The target is a polyketide cyclase/dehydrase from Nocardia, or possibly one domain of it: MKTYDLTAETTIDRPAAHVWEIVADYANDSAWRTGVVAMSAEPPGLAVPGTRTAEELRFAGRTWRNLGEVGTVEPGVRLTWRTVSGADAAGARTVCATAPGRCLVRLELRLTPHGLERAVGPLLAYMLRRNLIRDLAALRALAEPGHV

The starting binder is an antibody Fv with heavy and light chains: VH: EVQLQQSGPELVQPGASVKISCKTSGYTSTIIAFHWVKQSHGKSLEWIGGIQSRTGRASYKQSFKDKATLTVDKSSSTAYMELNSLTSEDSAVYYCATDNRSYWGQGTLVTVSA VL: DILLTQSPAILSVSPGERVSFSCRASQSVVINLHWFQQRINGSPRLLIEYISKLKSGIPSRFSGSGSGTDFTLTINSVESEDIADYYCQQTRSSTYTFGSGTKLEIK

Binder residues are marked heavy or light and numbered sequentially along each chain. The heavy chain lies across target strands carrying A38, S40, E42, A54, E56 and R65. The light chain meets target helices bearing E21, I22, N28, A31 and L142. All structures and outcomes here are computed, not measured. Each round makes three replacements in the parent sequence, the best design so far.

What follows from heavy A to G at position 58, light I to L at 51 and light R to L at 92? Heavy A58 grazes target E42, light I51 has no regular partner, and light R92 forms a salt bridge with target E21 and touches L46. Predicted affinity is far lower, with no reliable pose, so the parent stays. Leucine cannot pair with a carboxylate, which may contribute.

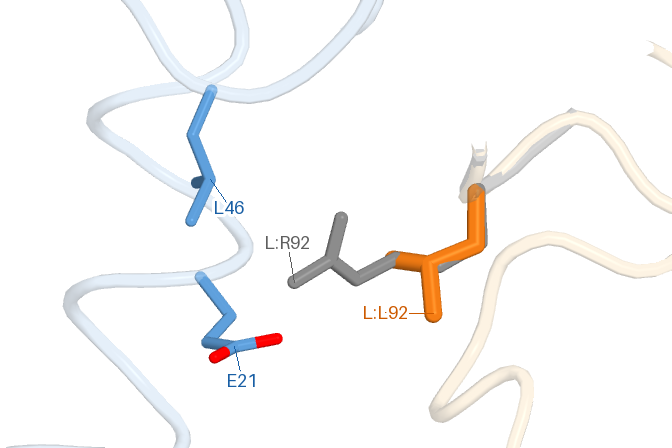
Light R to L at 92, overlaid on the parent's pose near target E21 and L46, with the old side chain gray, the new orange and the target blue. In every panel, a dashed line is a polar contact in that particular model; the text counts only contacts that most of the models share.

How about heavy S to T at position 29, light K to T at 53 and light Y to R at 96? Heavy S29 hydrogen-bonds to target R65, light K53 to the backbone of target A31, and light Y96 rests on target P44. Computed binding goes down sharply, and the variant cannot be placed with confidence. Threonine may be too short to reach A31, and arginine gives up a ring suited to proline.

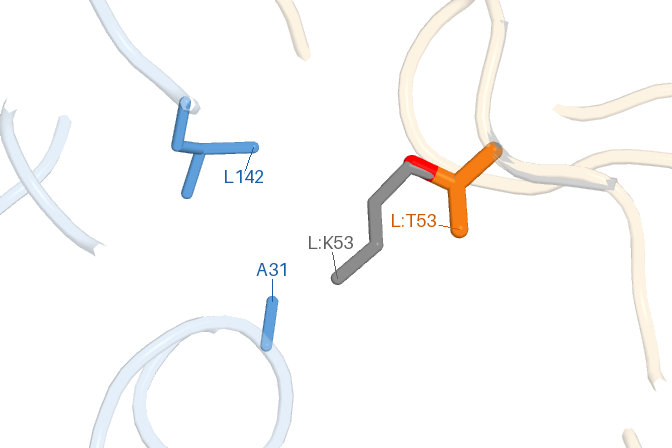
Light K to T at 53, overlaid on the parent's pose near target A31 and L142.

What do heavy I to W at position 32, heavy S to T at 59 and light V to L at 30 do? Heavy I32 covers target A38, S40, A54, E55 and E56. Heavy S59 bonds to target E42 and touches P44, while light V30 leans on target E21. The variant is a poorer predicted binder and is dropped. In a shifted pose, light L30 adds target H18 and I22, but heavy W32 keeps only A38, S40 and A54. Heavy T59 loses its contacts and heavy Q52 lets go of target S40. These losses apparently outweigh the gains, which include a salt bridge from heavy R57 to target E42.

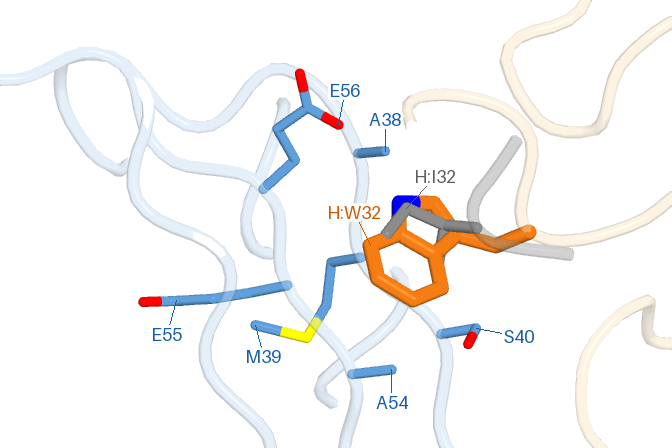
Heavy I to W at 32, with target A38, S40, A54, E55 and E56.

What happens with heavy S to R at position 29, heavy A to L at 58 and light K to R at 53? The old residues meet target R65, the edge of E42 and the A31 backbone, respectively. By the model, this design is much less likely to bind, and no dependable pose emerges. One possible cause is repulsion between heavy R29 and target R65.

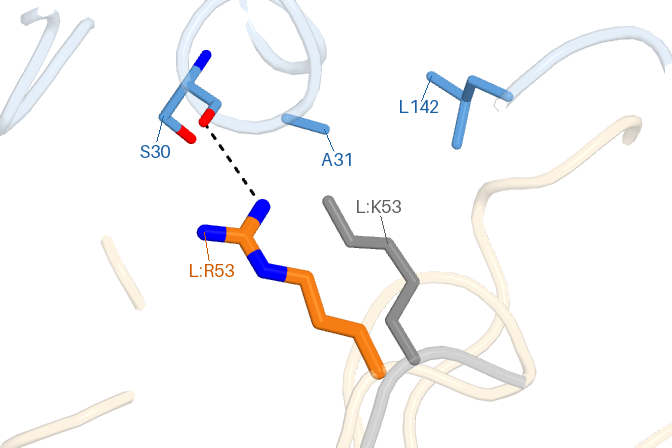
Light K to R at 53, with target S30, A31 and L142.

How does the binder fare with heavy I to F at position 32, heavy Q to F at 52 and light S to Y at 94? Heavy I32 sits on the target strands, heavy Q52 hydrogen-bonds to target S40 and the R52 backbone while touching E42, and light S94 brushes target P44. The trio is predicted to weaken binding greatly, leaving the pose uncertain. Three new rings may be too much to accommodate together, but none can be singled out.

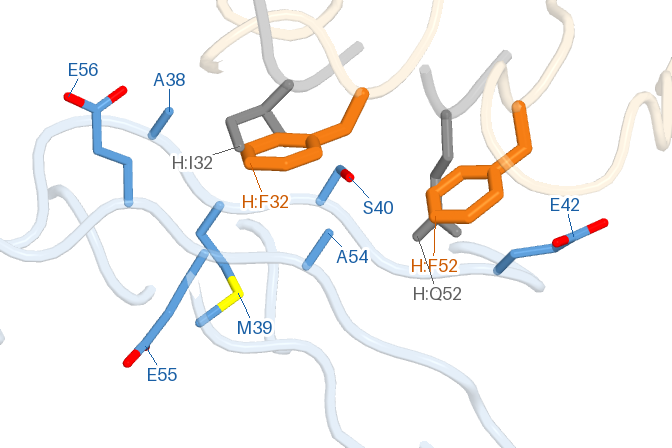
Heavy I to F at 32 and Q to F at 52, with target A38, S40, E42 and A54.

What comes of heavy S to D at position 29, light I to Y at 31 and light S to N at 52? Heavy S29 bonds to target R65, light I31 nestles against target I22 and L142, and light S52 lacks a consistent contact. Predicted affinity is much lower, without a trustworthy pose. Aspartate could in principle pair with R65, but any benefit is hidden, perhaps because tyrosine crowds the helical patch.

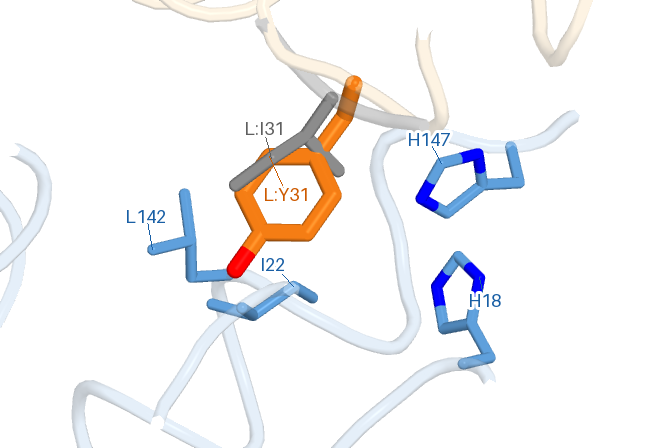
Light I to Y at 31, overlaid on the parent's pose near target I22 and L142.

What about heavy S to N at position 29, heavy R to N at 54 and light Y to M at 50? Besides the heavy S29 bond to target R65, this involves heavy R54, which reaches target R65, L67 and S85, and light Y50, which bonds to target N28 and covers A31. Computed binding goes down steeply, and no pose is convincing. Methionine lacks tyrosine's ring and hydroxyl, a plausible cost. The starting design remains the parent.

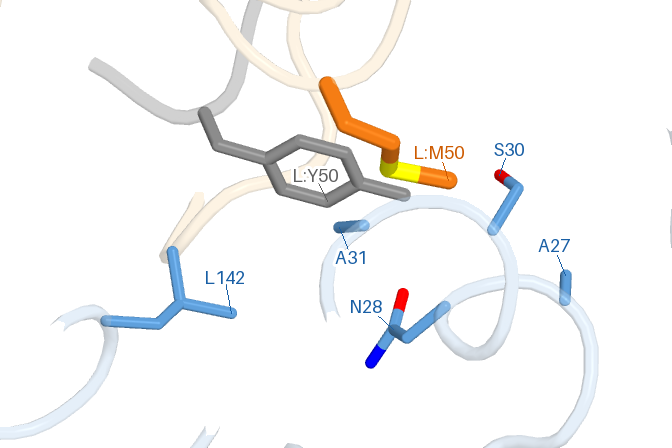
Light Y to M at 50, with target A27, N28 and A31.

Where do heavy A to Y at position 33, heavy D to M at 99 and light V to Q at 30 lead? Heavy A33 skims target S40, heavy D99 skims target A38 and M39, and light V30 touches target E21. This is a far poorer predicted binder, with no settled pose. Such sparse contacts explain little, though tyrosine may need more room than alanine leaves.

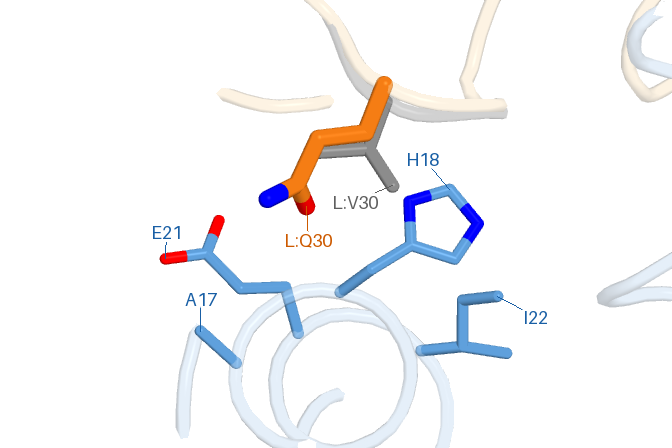
Light V to Q at 30, overlaid on the parent's pose near target H18, E21 and I22.

What is the effect of heavy I to F at position 32, heavy S to Y at 102 and light N to Q at 32? Heavy I32 spans the target strands, heavy S102 has no regular partner, and light N32 bonds to target N28. Predicted affinity is higher, and all three replacements enter the parent sequence. Heavy F32 covers target A38, M39, S40, A54 and E55. Light Q32 keeps the N28 bond and adds packing there, while heavy Y102 stays clear. The pose shifts, so heavy S29 bonds to target E56, heavy R57 pairs with target E42, and heavy Q52 leaves target S40. A flat ring may suit the small strand residues, although its failure in round five suggests that context matters.

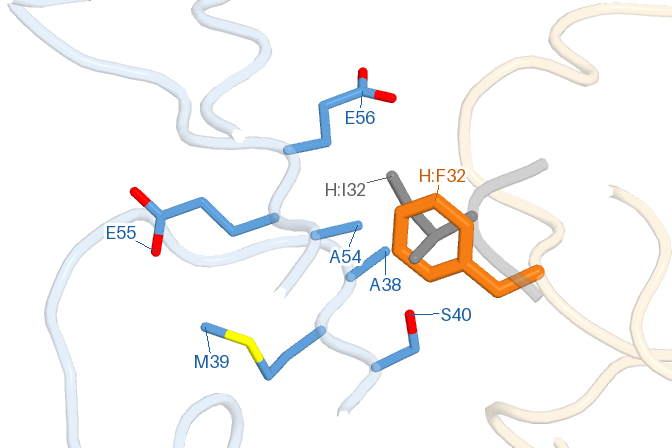
Heavy I to F at 32, with target A38, M39, S40, A54 and E55.

What follows from heavy T to Y at position 30, light I to F at 31 and light Q to V at 32? Heavy T30 touches target V37 and E56, light I31 now touches target I22 and N28, and light Q32 bonds to N28. The model finds binding much less likely and offers no firm pose. Valine cannot make that side-chain bond, and the rings may crowd their neighbors.

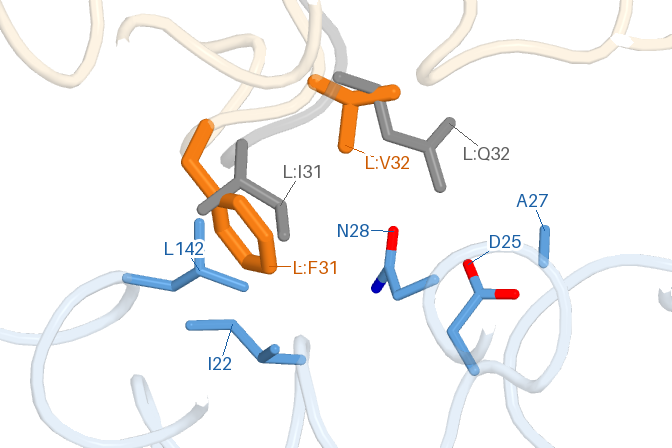
Light I to F at 31 and Q to V at 32, overlaid on the parent's pose near target I22 and N28.

How about heavy Y to I at position 27, heavy F to D at 32 and light Y to D at 50? Heavy Y27 bonds to target E56, heavy F32 lies on the strands, and light Y50 covers target N28 and A31 while bonding to the A27 backbone. Computed binding goes down heavily, and the pose is unresolved. Losing three rings while adding negative charge near an acidic surface is probably costly.

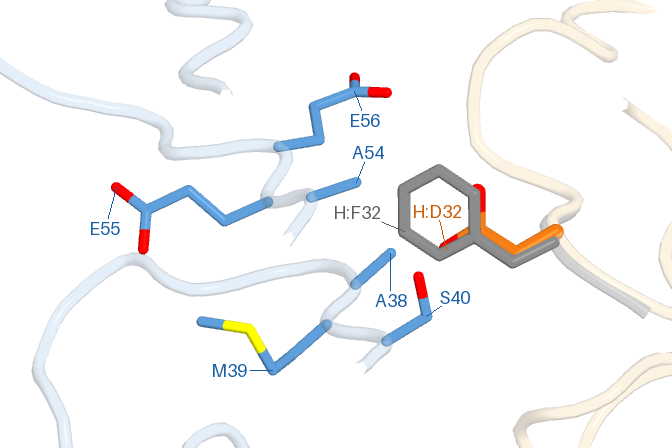
Heavy F to D at 32, overlaid on the parent's pose near target A38, S40, E55 and E56.

What do heavy R to T at position 54, light I to F at 31 and light Y to F at 50 do? Heavy R54 now only grazes target S40 and A54, while light I31 and Y50 flank target N28. The set is predicted to weaken binding severely, with no credible pose, so the parent stands. Light F50 lacks the hydroxyl for bonding to target A27, and light position 31 may again be too bulky.

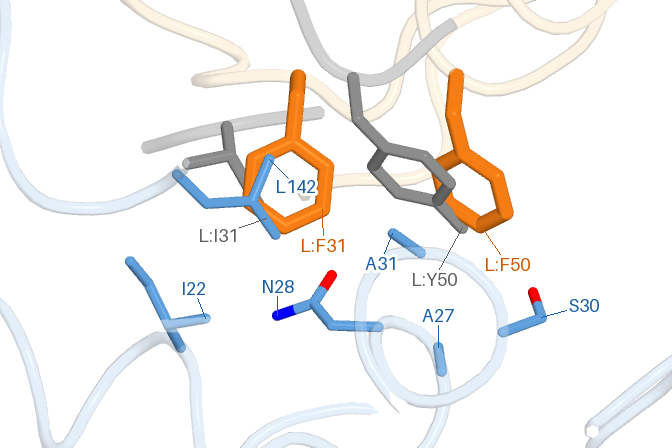
Light Y to F at 50 and I to F at 31, with target I22, A27, N28 and A31.

What happens with heavy T to S at position 30, Q to F at 52 and T to S at 55? Heavy T30 rests on target V37 and E56, heavy Q52 bonds to target E42, and heavy T55 has no lasting contact. The result is a better predicted binder and becomes the parent. Heavy S30 only brushes target A38 and E56, but target E42 now has heavy F52 against it, a hydrogen bond from heavy S55 and a salt bridge from heavy R54, which also nears target R52. Fuller engagement of E42 is the likely gain. Unlike in round five, heavy Q52 has already left target S40, which may make it easier to replace.

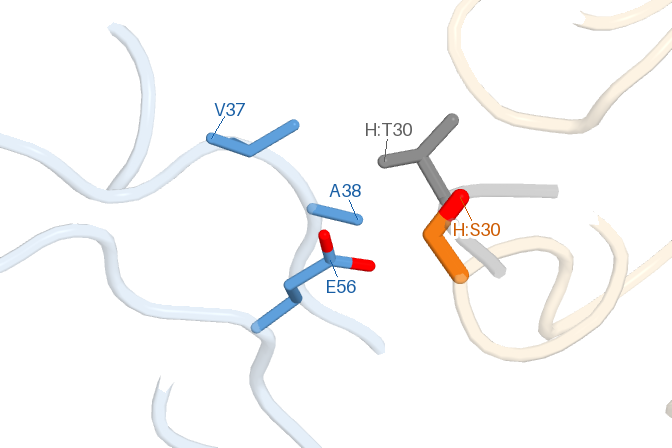
Heavy T to S at 30, with target V37, A38 and E56.

What comes of heavy S to Y at position 30, heavy F to V at 32 and light I to E at 31? Heavy S30 skirts target E56, heavy F32 covers the strands, and light I31 meets target I22 and N28. Predicted affinity is far lower, and the placement is unreliable. Valine probably covers too little, and glutamate brings charge to a partly nonpolar patch.

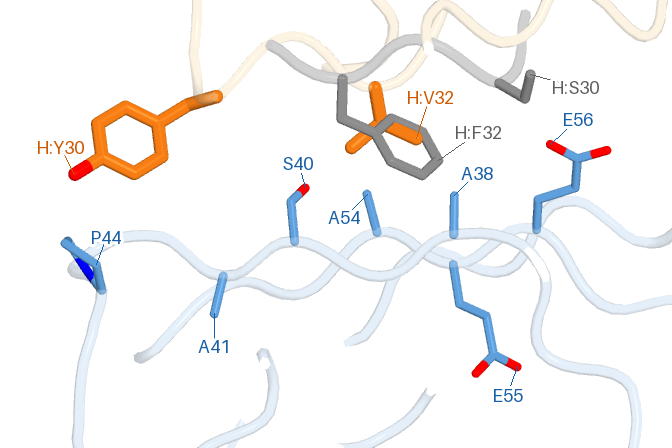
Heavy F to V at 32 and S to Y at 30, with target A38, S40, A54 and E56.

How does the binder fare with heavy F to R at position 32, heavy Y to K at 102 and light T to P at 95? Only heavy F32 regularly touches the target, across the strands. Computed binding goes down, and the parent is kept. Heavy R32 retains target S40 and A54 and bonds to the E55 backbone, but loses A38 and M39. Heavy R54 loses its bridge to target E42, and the other two replacements make no steady contact. One hydrogen bond seems poor compensation for the ring's coverage.

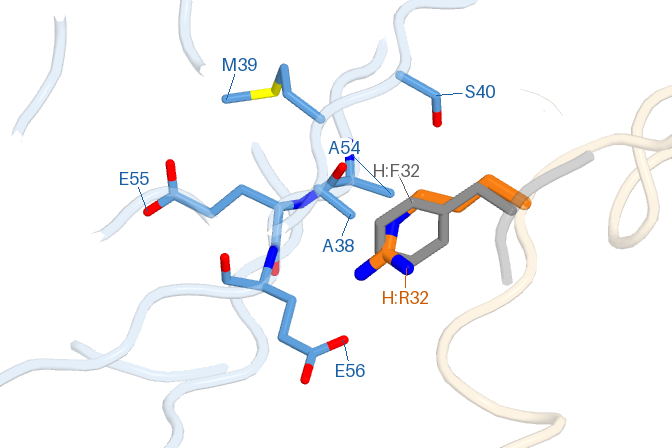
Heavy F to R at 32, with target A38, M39, S40, A54 and E55.

What about heavy R to Y at position 54, light S to E at 94 and light T to P at 95? Heavy R54 pairs with target E42 but lies near the like-charged target R52, and neither light residue has a regular partner. By the model, the variant is more likely to bind, and it is carried forward. Heavy Y54 and light P95 have no steady contacts, and light E94 just reaches target P44. Heavy F52 adds target A41, while light Q32 loses its hydrogen bond to target N28. Relief of repulsion may help, but the contacts do not fully explain the gain.

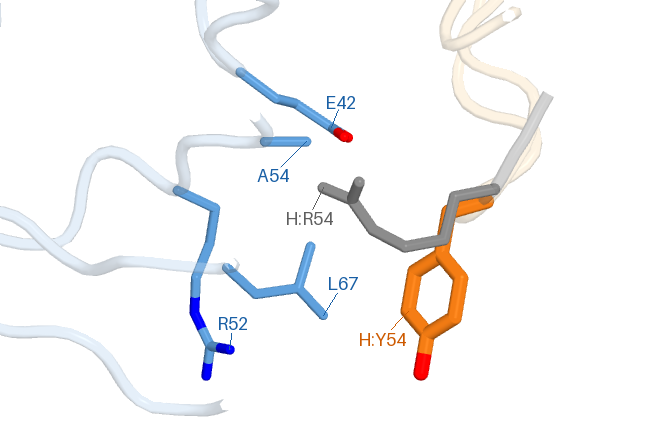
Heavy R to Y at 54, with target E42, R52, A54 and L67.

This design is the best overall, a far better predicted binder than the start, with a confidently modelled interface: VH: EVQLQQSGPELVQPGASVKISCKTSGYTSSIFAFHWVKQSHGKSLEWIGGIFSYSGRASYKQSFKDKATLTVDKSSSTAYMELNSLTSEDSAVYYCATDNRYYWGQGTLVTVSA VL: DILLTQSPAILSVSPGERVSFSCRASQSVVIQLHWFQQRINGSPRLLIEYISKLKSGIPSRFSGSGSGTDFTLTINSVESEDIADYYCQQTRSEPYTFGSGTKLEIK

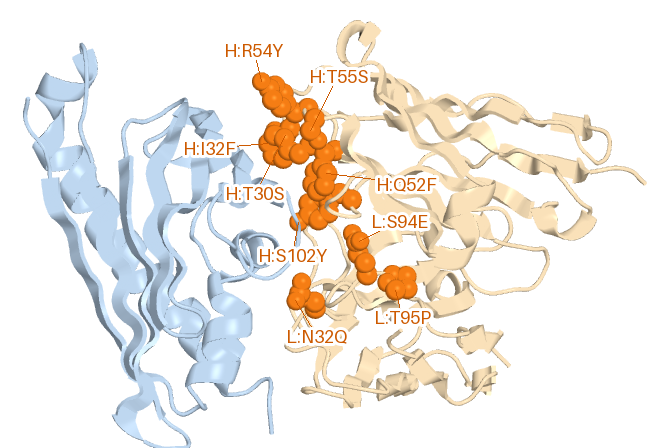
The final complex, with the target pale blue, the binder pale orange and side chains that differ from the start as orange spheres.

On the target's strands, the predictions favor phenylalanine at heavy 32, over A38, S40, A54 and E55, and at heavy 52, over A41, E42 and P44. Polar partners surround these rings: heavy S55 and R57 for target E42, heavy S30 for target E56, and heavy S29 for target R65.

On the helical side, they favor aliphatic light V30 and I31 around target I22, with I31 reaching L142. Light Q32 bonds to target D25 and lies against N28. Light Y50 offers its ring to target N28 and A31 and a hydrogen bond to the A27 backbone. Light K53 reaches the target S30 backbone, and light R92 pairs with target E21.

The predictions discourage charge at heavy 32, rings or charge at light 31, tyrosine at heavy 30, and replacing heavy S29 or light Y50 or K53. Arginine near target R52 may also be a liability. Since replacements always come in threes, these preferences are inferences, and none is established for a single position.